The target is a SWIM-type domain-containing protein from Thermofilum.

Target sequence: MQTRDPRENRAIKAVLEKRVKKVKVKTGSGETYFFIVEGSQKEKFYLVIPGLYCSCPDFLFSVRFRKRKEKCYHMMAVDIALKEGKYEEIEMDKDTFLSRIVNTLLGKAPGGSKGRRK

Starting binder: QSFEEEAKYFAKMLKQLGMTAKDFAKFLKEKVGLDEENKPDKDGTWELIQDPNDPNKWILRFTDKNGVEKFTYPSTNLATLYQLAAALKLLQQ

Folding the sequences together gives this model.
């Protein structure tokens, strides 16, 4: 019997709300996959690669920097979704994929990103 | 925490996706408005500066080896700036 982690509850909720999407991207040498986990109330989304990466602050600070845990709840959601087959599957071309990664890194809402100079 | 270390991790992530760091860095430069005049050089430094007038705002700044400020990017999201710095660090290599 598994003791529930609050992150696990959030991950289960994300799966049940159909916020986990598997994205297929065709590259010049084949195809690859990543996952998107959508935020609950906003146009925010997080890029997830199982076992490797999430674009969220909790992954950066708690998993990567301070090593206080192995996964953020977005990564848990992807693991659950994969195990149970509960995800929407979509396709994306390379240019759209690159744009999505950059937008995830910049944390921007729709309307693009802008660099500033002095 | 080390931007060099995070840049290496980010390159590893891109390799897992079947993408080169060069292709991603080129696309990132276009999106954040880098050009030949403000691109980071090998010997410059990246730093994160809290806006003295707003504790919720941070600025990612690149300063070349001569102390000249070449690039800034403001955000209210510190994690975004760390990840952006890691990605832009790939351009220096």
């Amino acid at each position: 019997m598994q003791t529930r982690d609050p992150r696990e509850n959030r991950a289960i909720k994300a799966v049940l709300e159909k916020r986990v999407k598997k994205v297929k991207v065709k590259t010049g040498s084949g195809e690859t996959y990543f996952f998107i986990v959508e935020g609950s109330q906003k146009e925010k989304f997080y890029l997830v690669i199982p076992g490797l990466y999430c674009s969220c602050p909790d992954f950066l600070f708690s998993v990567r920097f301070r090593k206080r845990k192995e996964k953020c709840y977005h990564m848990m959601a992807v693991d659950i979704a994969l195990k149970e087959g509960k995800y929407e599957e979509i396709e994306m071309d390379k240019d759209t994929f690159l744009s999505r990664i950059v937008n995830t890194l910049l944390g921007k809402a729709p309307g693009g990103s802008k660099g500033r100079r002095k | 925490q080390s931007f060099e270390e995070e840049a290496k991790y980010f390159a590893k992530m891109l390799k897992q996706l079947g993408m080169t760091a060069k292709d991603f860095a080129k696309f990132l430069k276009e999106k954040v408005g880098l050009d030949e005049e403000n691109k980071p050089d090998k010997d410059g430094t990246w730093e994160l500066i809290q806006d003295p007038n707003d504790p919720n705002k941070w600025i990612l700044r690149f300063t070349d080896k001569n102390g000249v400020e070449k690039f800034t990017y403001p955000s209210t999201n510190l994690a975004t700036l760390y990840q952006l710095a890691a990605a832009l660090k790939l351009l220096q290599q």

All structures and binding effects described here come from computation, not from measurement.

## Trial 1: M13W + Y82F

In the starting binder, M13 on helix 1 rests against target I49 and Y53, while Y82 on helix 3 meets target L60 and F61. The variant ranks worse, so the start remains the incumbent, the best design so far. The model cannot place the variant reliably. Tryptophan may be too bulky at position 13, though the loss of the Y82 hydroxyl could also matter.

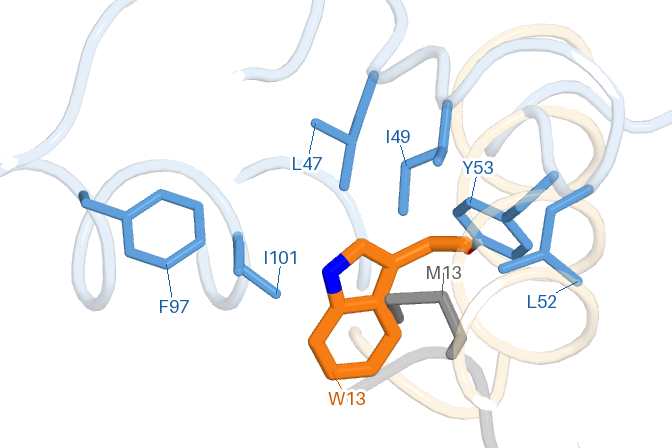
M13W laid onto the earlier pose, with the old side chain gray, the new one orange, and target residues including I49, Y53 and F97 blue. Throughout, dashed lines are the polar contacts of just the one model drawn; the discussion ignores those that don't recur across predictions.

## Trial 2: E6D + A87W

Binder E6 forms a salt bridge with target R64 and touches F65; A87, on helix 3, only grazes target L105. Predicted affinity increases, and both mutations are carried forward. D6 keeps the salt bridge and meets target Y53, while W87 reaches target V102, L105 and L106. Covering that hydrophobic helix face, which alanine hardly reaches, plausibly helps, but neither mutation is tested alone.

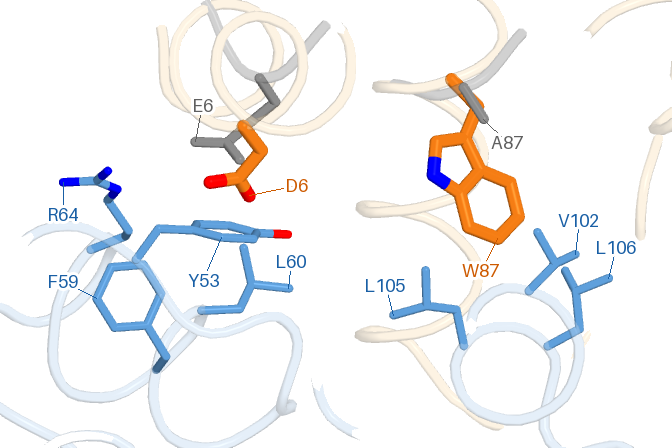
E6D + A87W near target R64, V102, L105 and L106, with the old binder laid onto the new pose.

## Trial 3: L14Y + F27L + V32H

Binder L14 brushes target L98. On helix 2, F27 covers target L98, S99 and V102, and V32 touches target L106. By the model, this variant is far less likely to bind, and no trustworthy complex emerges. Shrinking one hydrophobic side chain while adding two larger, more polar ones may spoil the fit along the target helix.

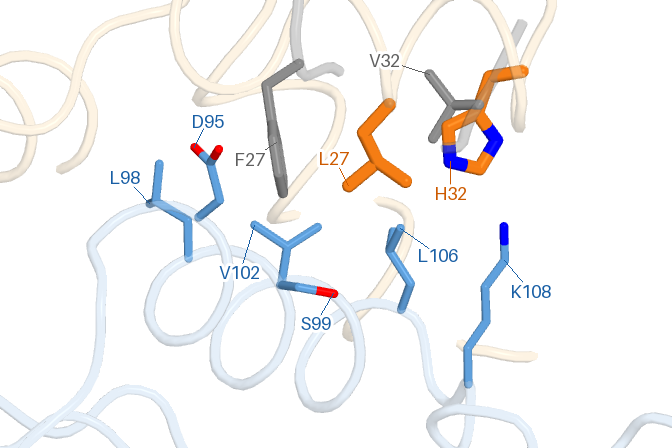
F27L + V32H laid onto the earlier pose, beside target L98, S99, V102 and L106.

## Trial 4: F10V + L17Q

In the incumbent, F10 lightly contacts target I101, V102 and L105, and L17 sits among target V25, F34 and K94. Predicted affinity is much lower. With no dependable pose, the cause is uncertain: glutamine would put an amide in a largely nonpolar site, and valine could leave a gap where the ring was.

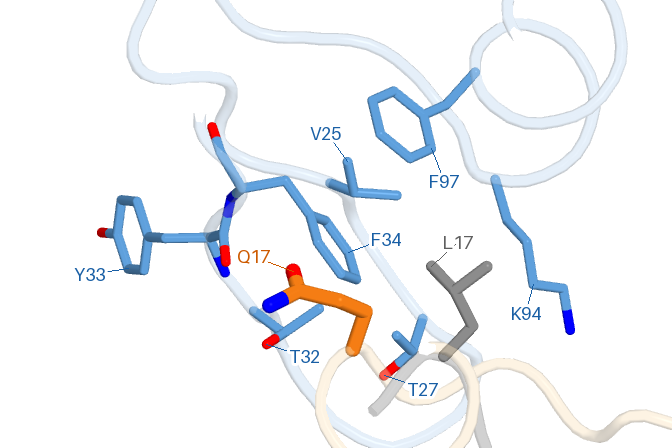
L17Q laid onto the earlier pose, among target V25, F34 and K94.

## Trial 5: M19F + L84R

M19, in the loop after binder helix 1, lies against target K94 and L98, and binder L84 just reaches target L106. The pair is predicted to be strongly deleterious, and the binder's placement becomes uncertain. Arginine may be hard to accommodate beside a hydrophobic patch, or a rigid ring may not fit where flexible methionine does.

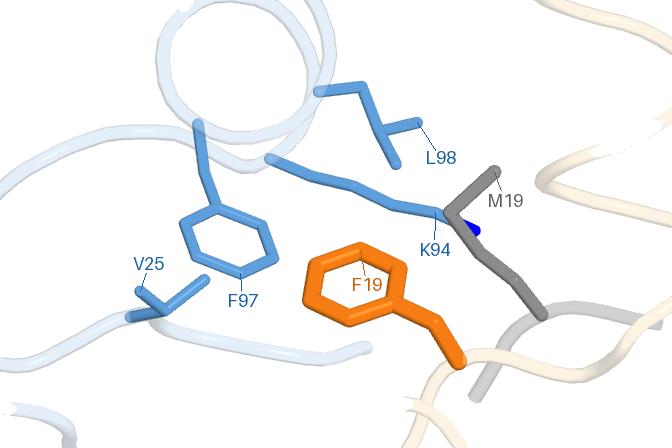
M19F with target V25, K94, F97 and L98.

## Trial 6: Y9M + T80Q

Binder Y9 spans target I49, L52 and Y53. Binder T80 hydrogen-bonds to the backbone of target L105 and touches L106. Predicted affinity decreases. M9 retains only Y53, whereas Q80 bonds to the backbones of both L105 and L106. The contacts do not settle the cause, but an extra hydrogen bond need not be a gain, since polar groups must shed water to form it.

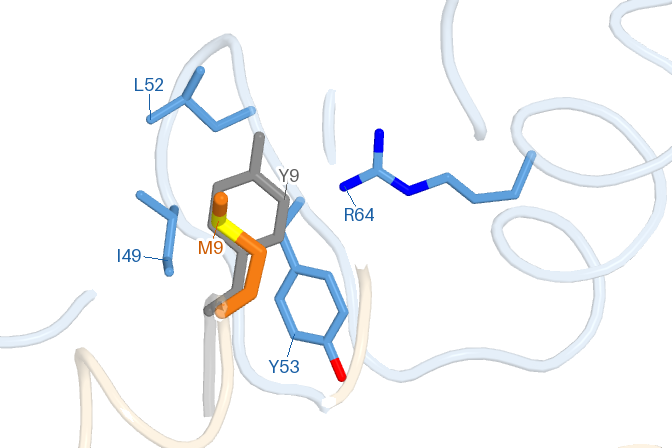
Y9M beside target I49, L52, Y53 and R64.

## Trial 7: Q16W + L17V

At the end of binder helix 1, Q16 hydrogen-bonds to target T32 and touches F34; its neighbor L17 contacts target V25, F34 and K94. The result ranks far worse, with no convincing bound arrangement. Tryptophan might crowd the target strands, while valine is shorter than leucine and less suited to a helix.

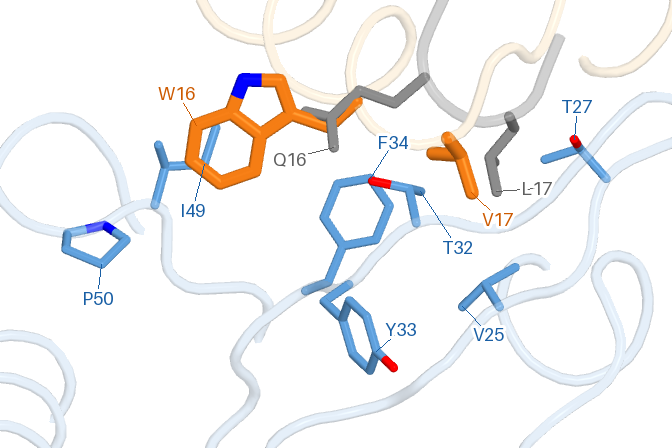
Q16W + L17V near target V25, T32, Y33 and F34.

## Trial 8: Y9I + T80Y + Q83N

Binder Y9 contacts target I49, L52 and Y53. On helix 3, T80 bonds to the target L105 backbone and touches L106, and Q83 leans on L105. This combination is predicted to be beneficial and becomes the incumbent.

I9 touches Y53, Y80 touches L106 and N83 stays against L105. The pose also shifts, bringing binder F10 onto L105 and letting binder Q16 bond to the target Y33 backbone. The benefit may come from this reseating, since the mutated residues gain no partners themselves.

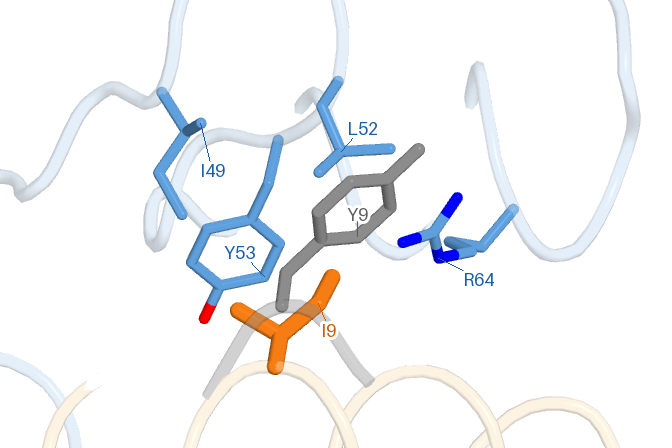
Y9I beside target I49, L52, Y53 and R64.

## Trial 9: M13L + L17N

Binder M13 and L17 both rest on target F34, with L17 also meeting V25 and K94. Predicted affinity decreases sharply, and the model finds no reliable binding mode. Glutamine, valine and asparagine at position 17 have now all accompanied large losses. That suggests the site needs leucine's length and hydrophobicity, although each came with a second mutation.

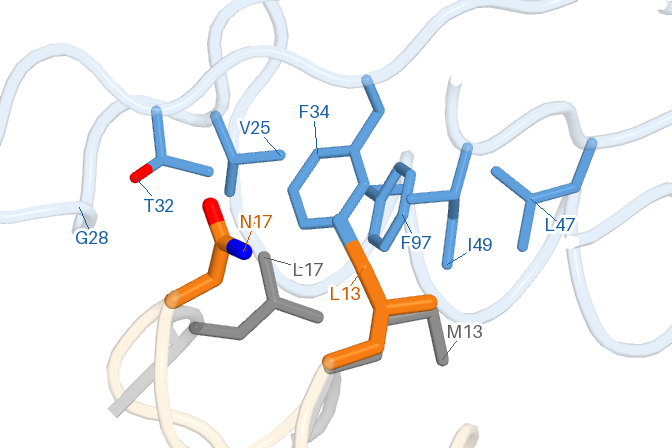
M13L + L17N among target V25, F34, L47 and F97.

## Trial 10: T72D + Y73N

Neither T72 nor Y73, on binder strand 3, has a persistent target contact. The pair is predicted to be neutral and is not kept. D72 makes a backbone hydrogen bond with target R116 and a salt bridge with K118, and N73 touches target G115. This target tail is probably flexible and exposed to water, so holding it may yield little.

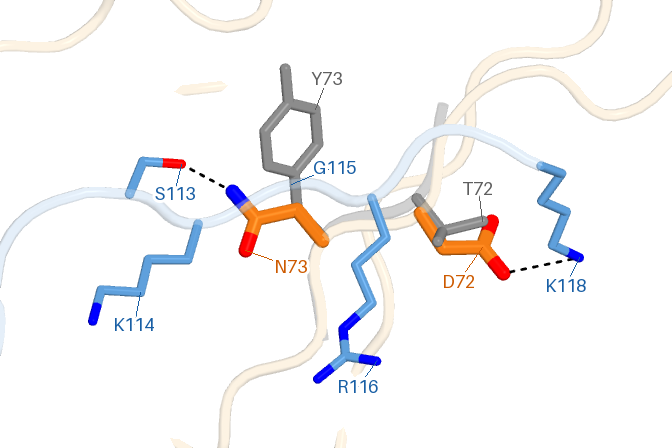
T72D + Y73N alongside target G115, R116 and K118.

## Trial 11: Q16H + E69W

Binder Q16 hydrogen-bonds to target T32 and the Y33 backbone and lies against F34, while binder loop residue E69 has no steady partner. Predicted affinity is far lower. H16 only skims T32, W69 meets target K118, and binder E5 stops packing against target R64. A rigid ring may suit the strand edge poorly, or the tryptophan may carry its own cost.

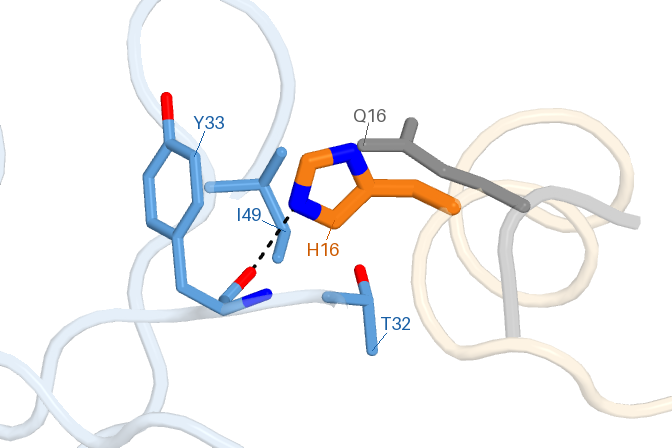
Q16H near target T32, Y33 and I49, with the old binder laid onto the new pose.

## Trial 12: G18D + W87I

G18, just past binder helix 1, makes no lasting contact, and W87 covers target V102, L105 and L106. By the model, the variant is far more likely to bind, and it takes over as the incumbent.

D18 hydrogen-bonds to target T27 and S29 and to the backbones of G28 and S29; a carboxylate suits such a loop of hydroxyls and backbone amides. I87 keeps only L106, while binder F24 gains target V102 and binder K31 forms a salt bridge with target D95. The loop bonds, an easier fit around the smaller isoleucine, or both could be responsible.

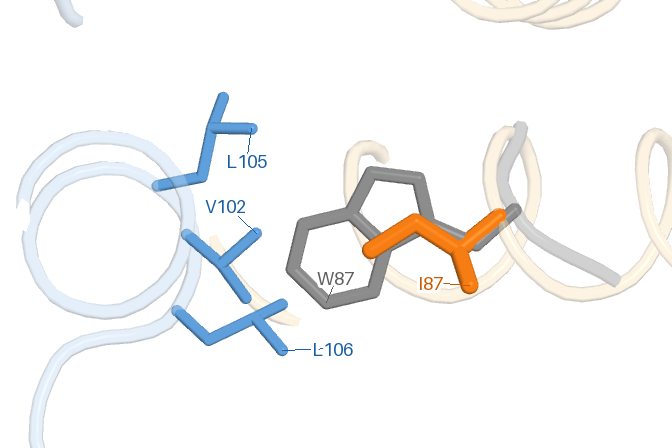
W87I facing target V102, L105 and L106.

## Trial 13: Q16S + Y80I

Binder Q16 still bonds to target T32 and the Y33 backbone, and Y80 now lies along target L106, A109 and S113. Predicted affinity is about unchanged, so the incumbent stays. S16 makes only glancing contacts, and I80 meets target L106 and G107. The glutamine's hydrogen bonds seem dispensable here, which hints that the earlier losses with tryptophan and histidine involved bulk or the accompanying mutations.

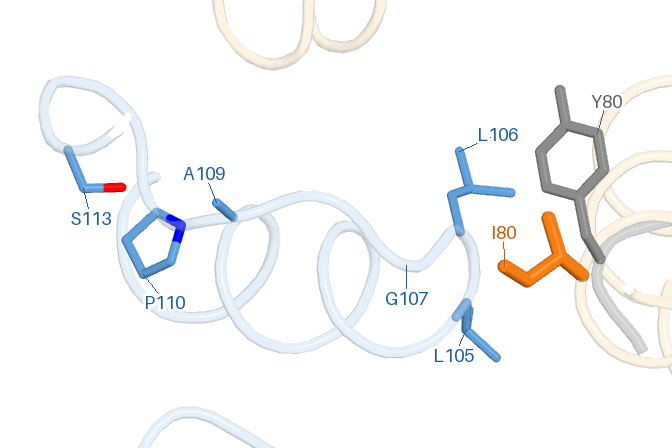
Y80I with target L106, G107, A109 and S113.

## Trial 14: F10T + I87Y

Binder F10 bridges target Y53 and L105, and I87 touches target L106. This variant ranks far worse. T10 loses steady contact with the target, and binder strand 3 loses its backbone bonds to the target tail. Y87 reaches V102, L105 and L106, as tryptophan did. Because an aromatic was tolerated there, losing F10 is the likelier cause, though tyrosine may contribute.

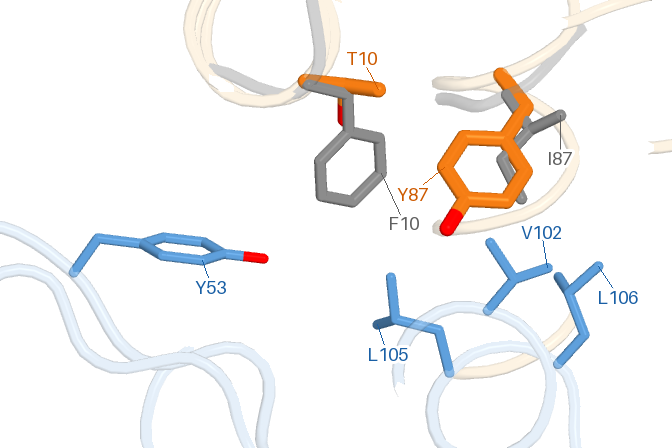
F10T + I87Y with target Y53, V102, L105 and L106.

## Trial 15: D18G + F27W

Binder D18 holds the target's T27 to S29 loop, and F27 lies over target D95, L98 and S99. The variant ranks about level with the incumbent, which is retained. G18 gives up the loop bonds, while W27 hydrogen-bonds to D95 and covers L98, S99 and V102. Either tryptophan offsets the missing aspartate, or W87I supplied much of the gain in trial 12.

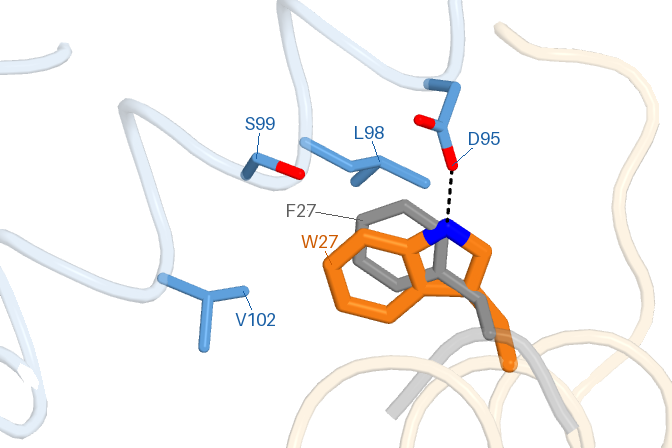
F27W against target D95, L98, S99 and V102.

## Trial 16: I9E + K70Q

Binder I9 touches target Y53, and K70 pairs its backbone with that of target K118. The mutations are predicted to be deleterious. E9 contacts target I49 and Y53, Q70 has no stable partner, and the salt bridge from binder K31 to target D95 disappears. Placing a charge against a mostly nonpolar surface is one plausible cost.

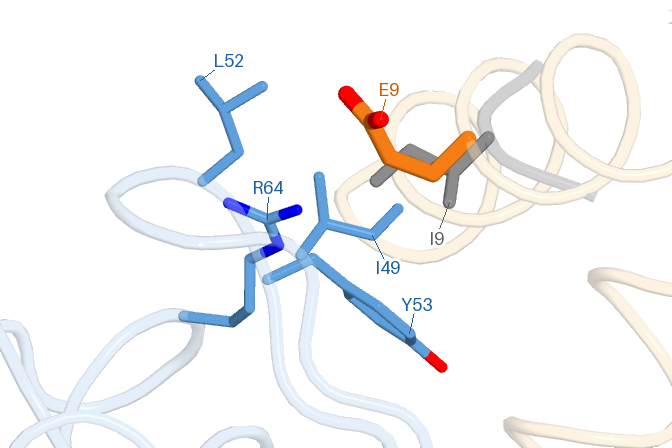
I9E beside target I49, L52, Y53 and R64.

## Trial 17: S2V + D18E + F27A

Binder S2 grazes target F65, D18 bonds to the target's T27 to S29 loop, and F27 covers target D95, L98 and S99. Predicted affinity is lower. V2 settles against F65 and E18 preserves the loop bonds, but A27 no longer reaches the target. Removing the aromatic ring is therefore the simplest explanation, though it is not isolated.

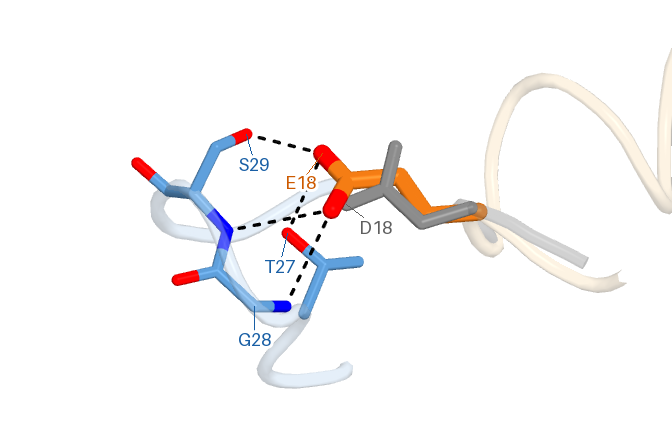
D18E at target T27, G28 and S29.

## Trial 18: M13F + D18G + I49Y

Binder M13 contacts target F34 and L98, and D18 bonds to the target loop. The binder's own I49, on strand 1, has no regular target contact. By the model, this variant is less likely to bind. F13 adds target L47 and F97, G18 releases the loop, and Y49 stays unengaged. The lost bonds may outweigh the added packing, or the ring may strain the site.

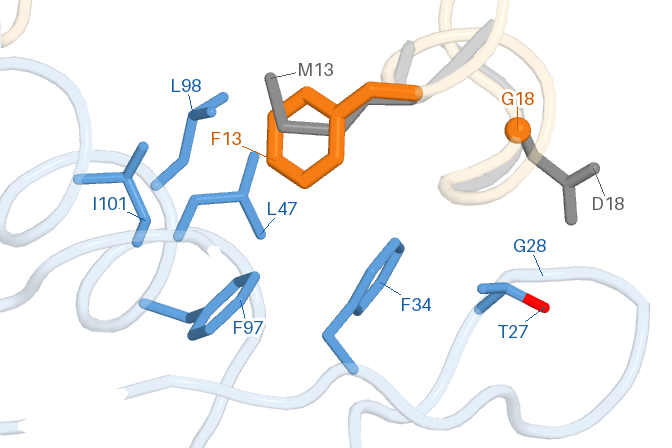
M13F + D18G with target T27, G28, F34, L47, F97 and L98.

## The resulting design and what the target favors

The best design is the incumbent from trial 12. It carries E6D + Y9I + G18D + T80Y + Q83N + A87I, ranks far better than the start, and has a confidently predicted interface.

Final binder: QSFEEDAKIFAKMLKQLDMTAKDFAKFLKEKVGLDEENKPDKDGTWELIQDPNDPNKWILRFTDKNGVEKFTYPSTNLAYLYNLAAILKLLQQ

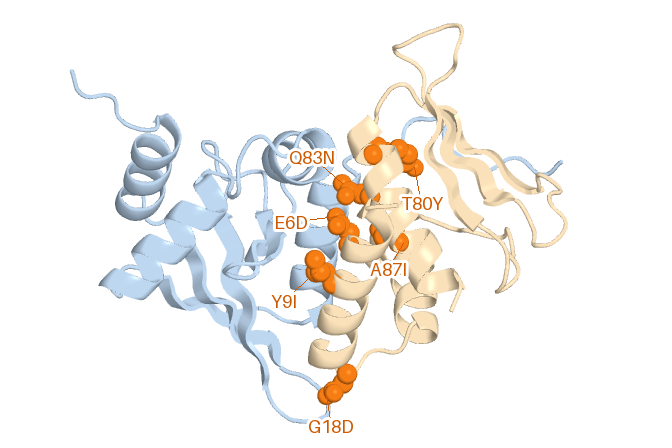
The whole final complex, with the target pale blue, the binder pale orange, and side chains that differ from the start as orange spheres.

The predictions favor a closely fitted hydrophobic center, though grouped mutations make each positional preference an inference. On binder helix 1, that means F10 against target Y53 and L105, flexible M13 against target F34 and L98, and especially L17 beside target V25 and F34. Helix 2 does best with an aromatic at position 27 over target L98 and S99. Helix 3 favors hydrophobic side chains against target L106: tyrosine or isoleucine at 80, and isoleucine at 87.

Around that center, the favored design pairs binder D6 with target R64, binder K31 with target D95, and binder D18 with the target's T27 to S29 loop. Extra contacts with the target's basic tail appear to add little.

The predictions argue against shrinking binder positions 10, 17 or 27, placing rings at 13, 16 or 19, and introducing charge at 9 or 84, next to nonpolar target surface.